Engineer: How does a nanobody grip a helix whose exposed hydrophobic side chains are bordered by polar and charged groups? That is the problem on this bacterial iron-molybdenum cofactor biosynthesis protein.

Target: MKIAIASNDGQTIAGHFGRTRGFVFYEVENGKIVHKEYRTNDFTGHARGMSGQSHDMDRHGPILFALSGCQAVISQGMGRRIYDDLQSAGIEAFIVRETDTDKAVELYIKQELQDNPDEGCEH

Starting nanobody: QWQLVESGGGLVQAGGSLRLSCTASGFEGRINVMGWYRQTAGNEREWVAFIFFKGPKFYADSVKGRFTISRDNAKNTVYLQMNSLKPEDTAVYYCAAVDPGEVGVIHWGQGTPVTVSS

Structure prediction before any mutation:
Amino acid sequence: MKIAIASNDGQTIAGHFGRTRGFVFYEVENGKIVHKEYRTNDFTGHARGMSGQSHDMDRHGPILFALSGCQAVISQGMGRRIYDDLQSAGIEAFIVRETDTDKAVELYIKQELQDNPDEGCEH
Amino acid sequence: QWQLVESGGGLVQAGGSLRLSCTASGFEGRINVMGWYRQTAGNEREWVAFIFFKGPKFYADSVKGRFTISRDNAKNTVYLQMNSLKPEDTAVYYCAAVDPGEVGVIHWGQGTPVTVSS
């Protein structure tokens, strides 16, 4: 199974799912992490440095498109629209208090990861 | 060896319609999502619409109500019906598919030009 975690540095969990620099991708087989990779966000086709444009309003579509193969997505925060769209697409969405990406995945595998949907929503 | 083959682009007058199609082949596994991006000269690609294998559809705000995405899962083909076309819709339209085996990897077609004249 495949899990994506929003991260700006490849180690800690980002607070802004839709605006994160990248994602840490985990592959889990038989309860074990078999692959871990950090990829910087290139999902939207935006050049580095573009900001404040109408493209910011549309960023969650490209991110959702790129993450469609994941079973779960983890962040410390995300907008309500992104959270609901992930659920509609059949992707588990977790808003967590954990800061370490590896630890969050371990908790997910154990079915112990706590989702806090009211803590990350701004609308 | 995978392929994405687009067709249906061309020249059309404002207010007209075009239907784009894209057929995927050679992918190992089920393509969960397919869709369309577009690009104008000097700008980055922007998403237009995408559709999941199980049916959910998503549209950019700029095309809602004018464009309709659909797919034929048996043929691995996605369609974009573009109605009420405007000169602002002039772009190269790219088919996109998420790799079924590598999350976060997007495959692109070669693009099909669409020109909307006023």

Analyst: Every structure and binding outcome here is predicted, and none is measured. Numbering is sequential along each chain, with no antibody scheme. The binder surrounds target F65 with V33, Y37, F50, A96, V98 and I106. Its CDR2 covers target L64 and A89, while CDR3 reaches target K2, F25 and R39.

Engineer: Is binding worse or better with P56T+F58L in the binder?

Analyst: Neither, as predicted, so the start remains the running best. CDR2 position 56 only grazes target S88 either way. F58 rests against target L64 and D85, whereas leucine just brushes target G61 and L64.

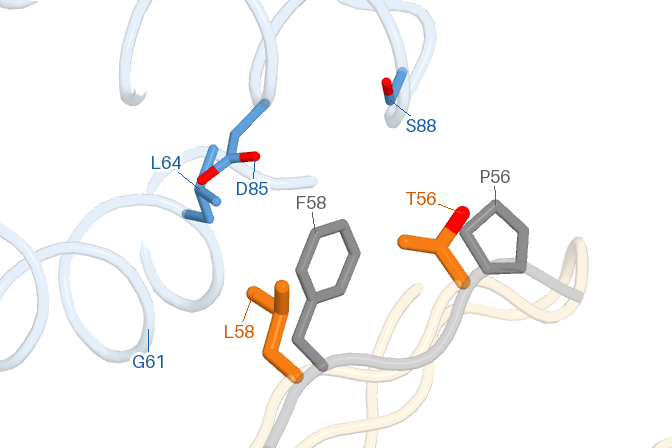
P56T+F58L near target G61, L64, D85 and S88, with old side chains gray, new ones orange and target residues blue. Here and below, any dashes link polar atoms that lie close in one sampled model; the description keeps to bonds found in a majority of the models.

Engineer: Does M34W+G35I+V103E+G104K improve binding?

Analyst: No, predicted binding is worse. Originally, binder M34 and G35 skim target F65, V103 lies against target F25, and G104 shares a backbone hydrogen bond with target A66. The mutant has no reliable pose, so crowding and misplaced charge are only possible explanations.

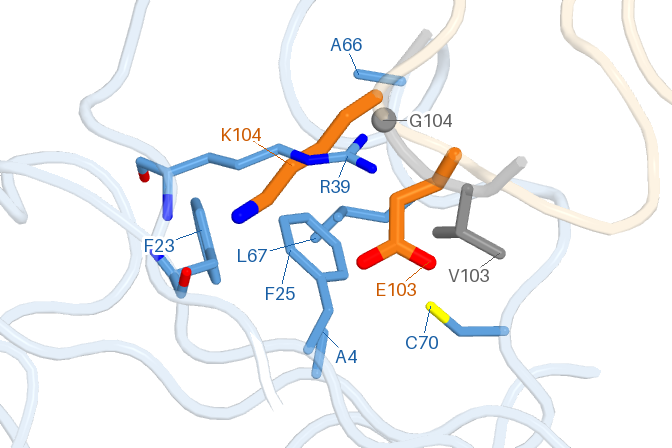
V103E+G104K laid onto the earlier pose, near target F23, F25, R39 and A66.

Engineer: Tighter or looser after N32S+F53L+F58L+V103P?

Analyst: Neither, really, in the prediction. Binder S32 hydrogen-bonds to target S68, L58 retains target L64, and position 53 still lacks a steady partner. Proline at 103 loses the backbone bond to target R39, but binder E102 gains a salt bridge there, perhaps compensating. None of these is kept.

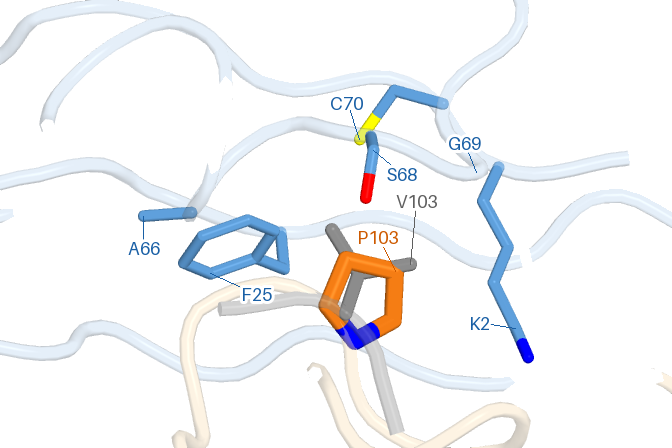
V103P beside target K2, F25, G69 and C70.

Engineer: Is binding worse or better with N32S+V33A+K54N+G101E?

Analyst: Far better, by prediction, and this becomes the running best. In CDR1, N32 bonds to the backbone of target S68, whereas serine bonds to both S68 and the target G69 backbone. A33 keeps target F65 but withdraws from S68. Binder N54 newly grazes target A89, and E101 preserves the backbone bond to target K2. Smaller CDR1 side chains may seat the loop better, though no substitution is isolated.

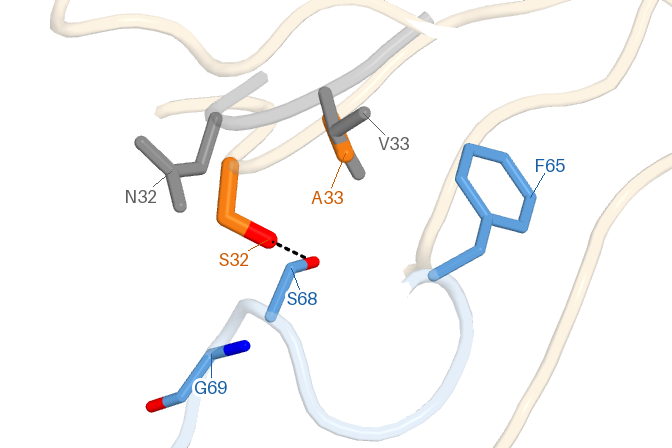
N32S+V33A with target F65, S68 and G69.

Engineer: Does V98I improve on that?

Analyst: No, it's predicted to be roughly neutral, so valine stays. The larger CDR3 side chain holds target F65 and adds A66, without evident benefit.

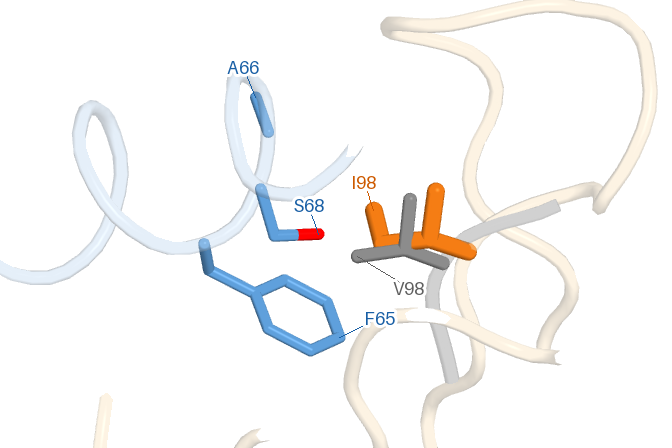
V98I near target F65, A66 and S68.

Engineer: Tighter or looser after F52D+F58V?

Analyst: Looser, as modelled. Binder F52 covers target L64, S68 and A89, while aspartate hardly reaches S68. V58 gives up target L64 and D85. Stripping hydrophobic cover from this patch is the likely cost.

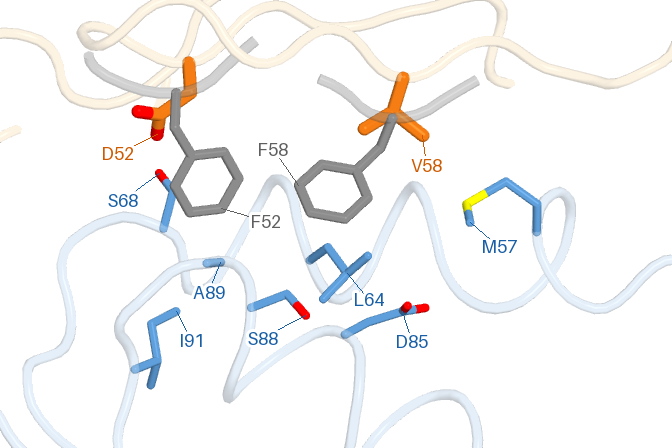
F52D+F58V facing target L64, S68, D85 and A89.

Engineer: Is binding worse or better with F52L+F58N+V103A+I106F?

Analyst: Predicted binding is worse. Both CDR2 positions let go of target L64, A103 loses target C70, and binder G104 loses its bond to target A66. F106 keeps the partners isoleucine has. Uncovering target L64 may matter again, but the blame cannot be apportioned.

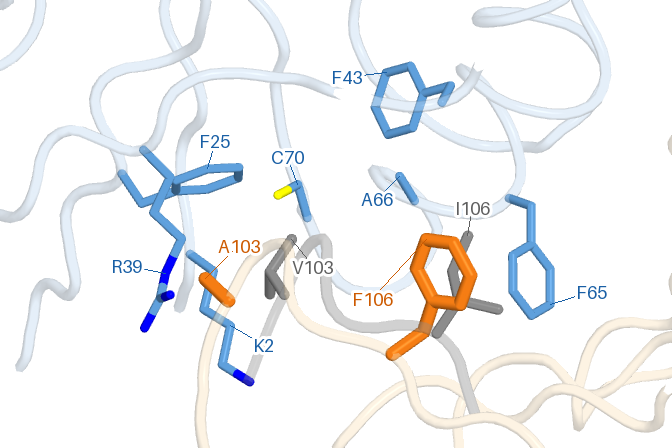
V103A+I106F among target K2, F25, F43, F65 and A66.

Engineer: Does N54D+V98Y+V103I+I106L improve binding?

Analyst: No, it's computed as roughly neutral and isn't kept. Y98 adds target A66 and I103 reaches target E27, while L106 and D54 retreat from the target. Hydrogen bonds to target K2, R39, S68 and G69 disappear, so the contacts don't readily explain the tie.

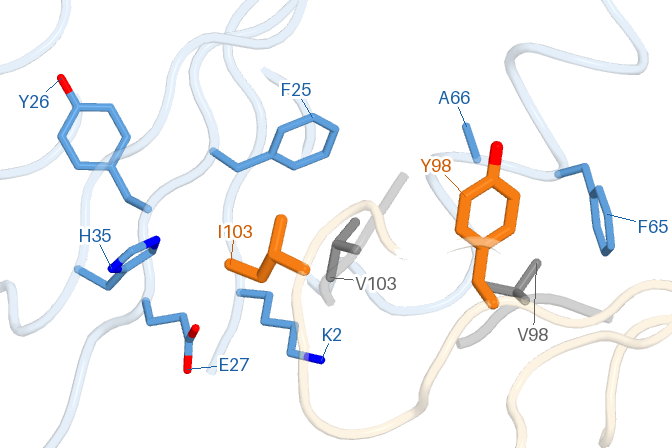
V98Y+V103I with target K2, F25, E27, F65 and A66.

Engineer: Tighter or looser after N54T+V98Y?

Analyst: Neither, in the model, and the running best stands. T54 skims target A89 as asparagine does, and Y98 spans target F65 and A66. Added packing may offset the hydrogen bonds that binder S32 again loses.

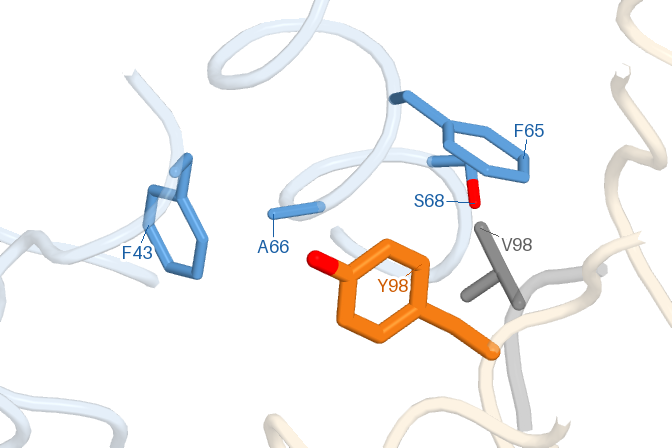
V98Y beside target F43, F65, A66 and S68.

Engineer: Is binding worse or better with P56S?

Analyst: Neither; predicted binding is unchanged, and proline stays. It lightly touches target S88 and A89, whereas serine bonds to the S88 backbone. An exposed hydrogen bond may gain little over one with water.

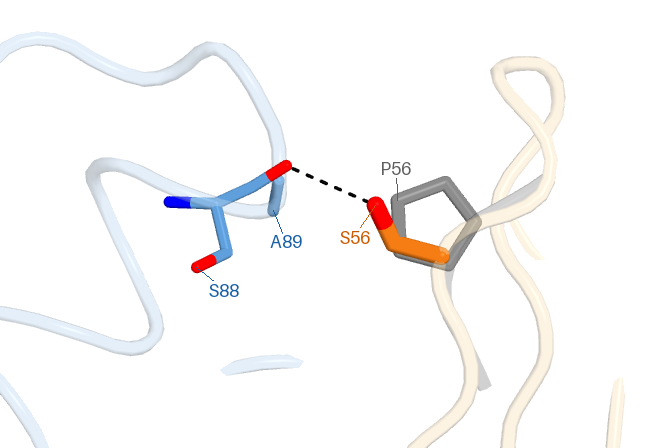
P56S next to target S88 and A89.

Engineer: Does P56F+G104Y improve binding?

Analyst: Yes, the prediction improves, making this the running best. F56 turns glancing contact into packing against target D85, S88 and A89. In CDR3, Y104 trades glycine's backbone bond for contact with target F23, F25, R39, F43, A66 and L67, plus a hydrogen bond to target N41. Tyrosine plausibly suits a greasy hollow with a polar rim, though either ring could supply the gain.

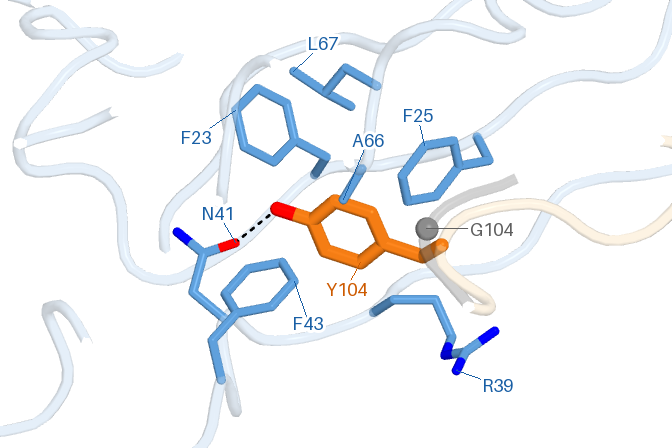
G104Y among target F23, F25, R39, N41, F43, A66 and L67.

Engineer: Tighter or looser after A33M+V103S?

Analyst: Much looser, as predicted. Where A33 meets only target F65, methionine extends to L64 and S68, and binder S32 loses its bond to target G69. S103 abandons target K2, F25 and R39 for G69. Crowding in CDR1 and lost CDR3 packing could both contribute.

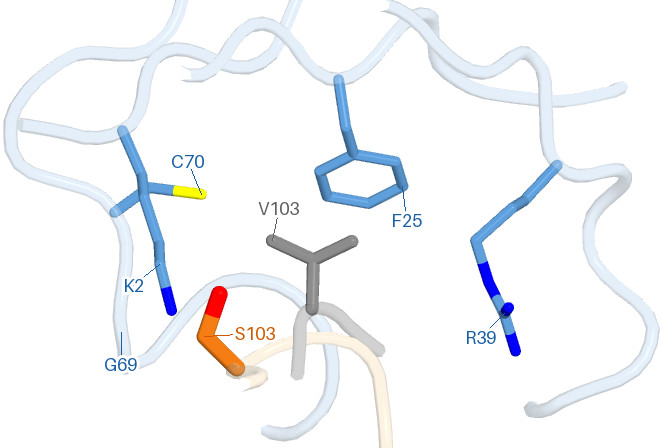
V103S near target K2, F25, R39 and G69.

Engineer: Is binding worse or better with F58L alone?

Analyst: Better, by prediction, and it joins the running best. In this background F58 lies against target M57 and G61. Leucine contacts target L64 instead, and binder F52 gains target F65. Earlier mutants containing F58L come out level, so the benefit may depend on its surroundings, perhaps binder F56.

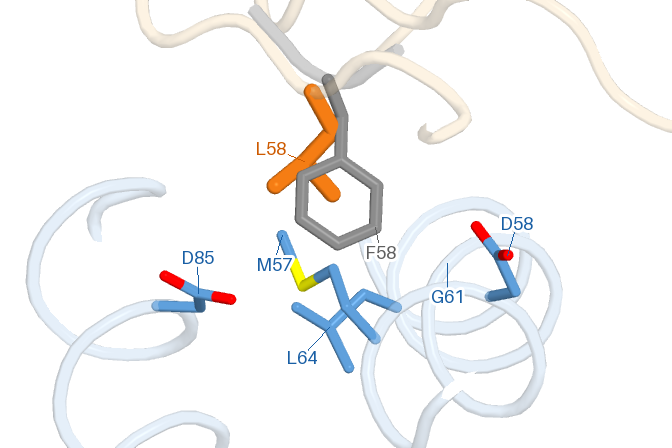
F58L with target M57, G61 and L64.

Engineer: Does V103F improve binding?

Analyst: No, it's roughly neutral in the model, so valine stays. The ring keeps target K2 and F25 and adds E27, H35 and E37, but forfeits the backbone bond to target R39. Those polar additions probably offer a phenyl ring little.

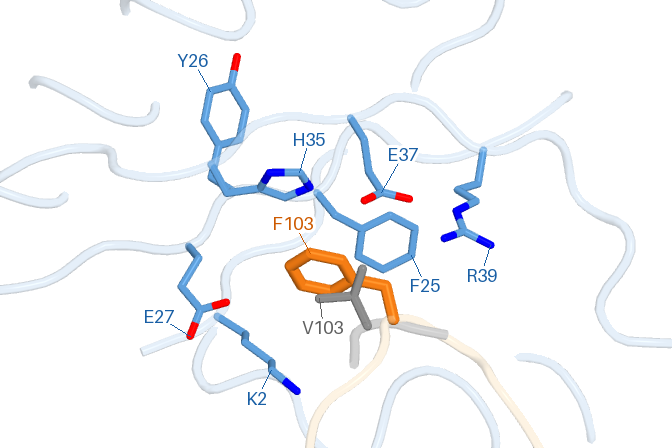
V103F beside target K2, F25, E27, H35 and E37.

Engineer: Tighter or looser after V103M?

Analyst: Neither is expected, and it isn't kept. Methionine also covers target K2 and F25 without the R39 bond, suggesting that nonpolar cover matters more than exact shape.

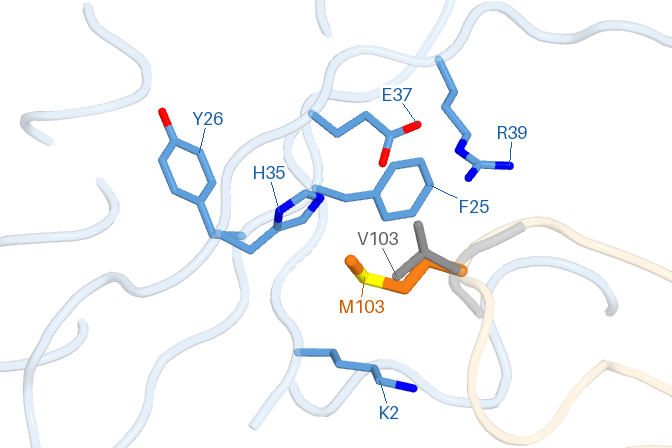
V103M near target K2, F25 and R39.

Engineer: Is binding worse or better with P100K?

Analyst: Unchanged, as computed, so proline remains. Lysine only brushes target K2 and G69, and the backbone bonds from binder positions 100 and 101 to K2 vanish. They appear dispensable.

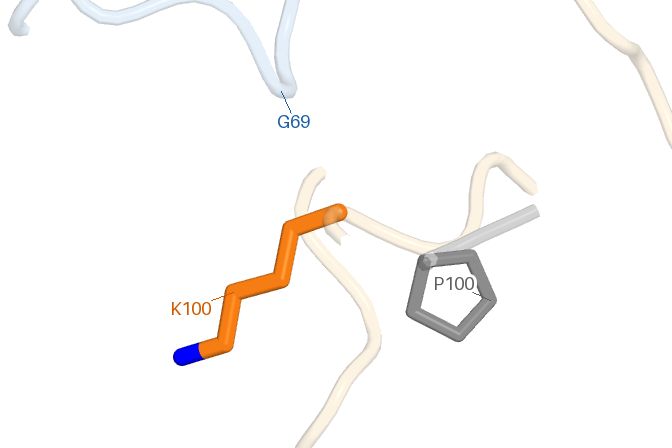
P100K next to target G69.

Engineer: Does A33I improve binding?

Analyst: No, it makes predicted binding far worse. Isoleucine keeps target F65 and adds S68, but binder F52 loses its contact with F65. Bulk here probably disturbs the fit: valine, methionine and isoleucine all reach target S68, and each belongs to a design that trails its alanine counterpart.

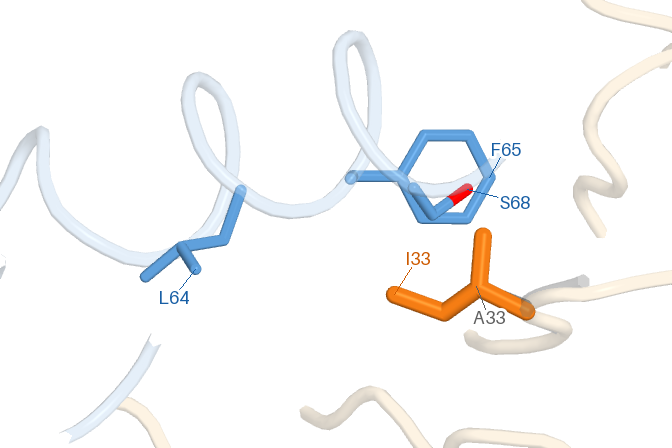
A33I facing target L64, F65 and S68.

Engineer: Which design is best overall?

Analyst: The one carrying N32S+V33A+K54N+P56F+F58L+G101E+G104Y, predicted to bind far better than the start, with a confidently modelled interface.

Final sequence: QWQLVESGGGLVQAGGSLRLSCTASGFEGRISAMGWYRQTAGNEREWVAFIFFNGFKLYADSVKGRFTISRDNAKNTVYLQMNSLKPEDTAVYYCAAVDPEEVYVIHWGQGTPVTVSS

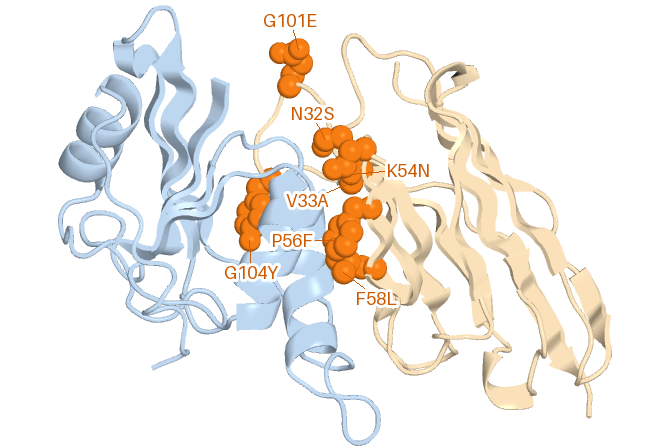
The final complex, with the target pale blue, the binder pale orange and side chains that differ from the start as orange spheres.

Engineer: What does this target want from a binder?

Analyst: The predictions favor a hydrophobic collar around target F65, formed by binder A33, F50, F52, A96, V98 and I106, with framework W47 against target G61 and P62. Position 33 does best small, beside a serine at 32 that can bond to target S68 and G69. In CDR2, they favor F52 and L58 over target L64. Aromatics at 56 and 104 are supported as a pair, F56 against target S88 and A89, and Y104 beside target F25 and bonded to N41.

Binder position 103 accepts various nonpolar side chains against target K2 and F25, whereas glutamate, alanine and serine appear only in losing combinations. The predictions argue against bulk at 33 and against shrinking 52 and 58 together or making them polar. Extra size at 98 or 103 brings no expected gain.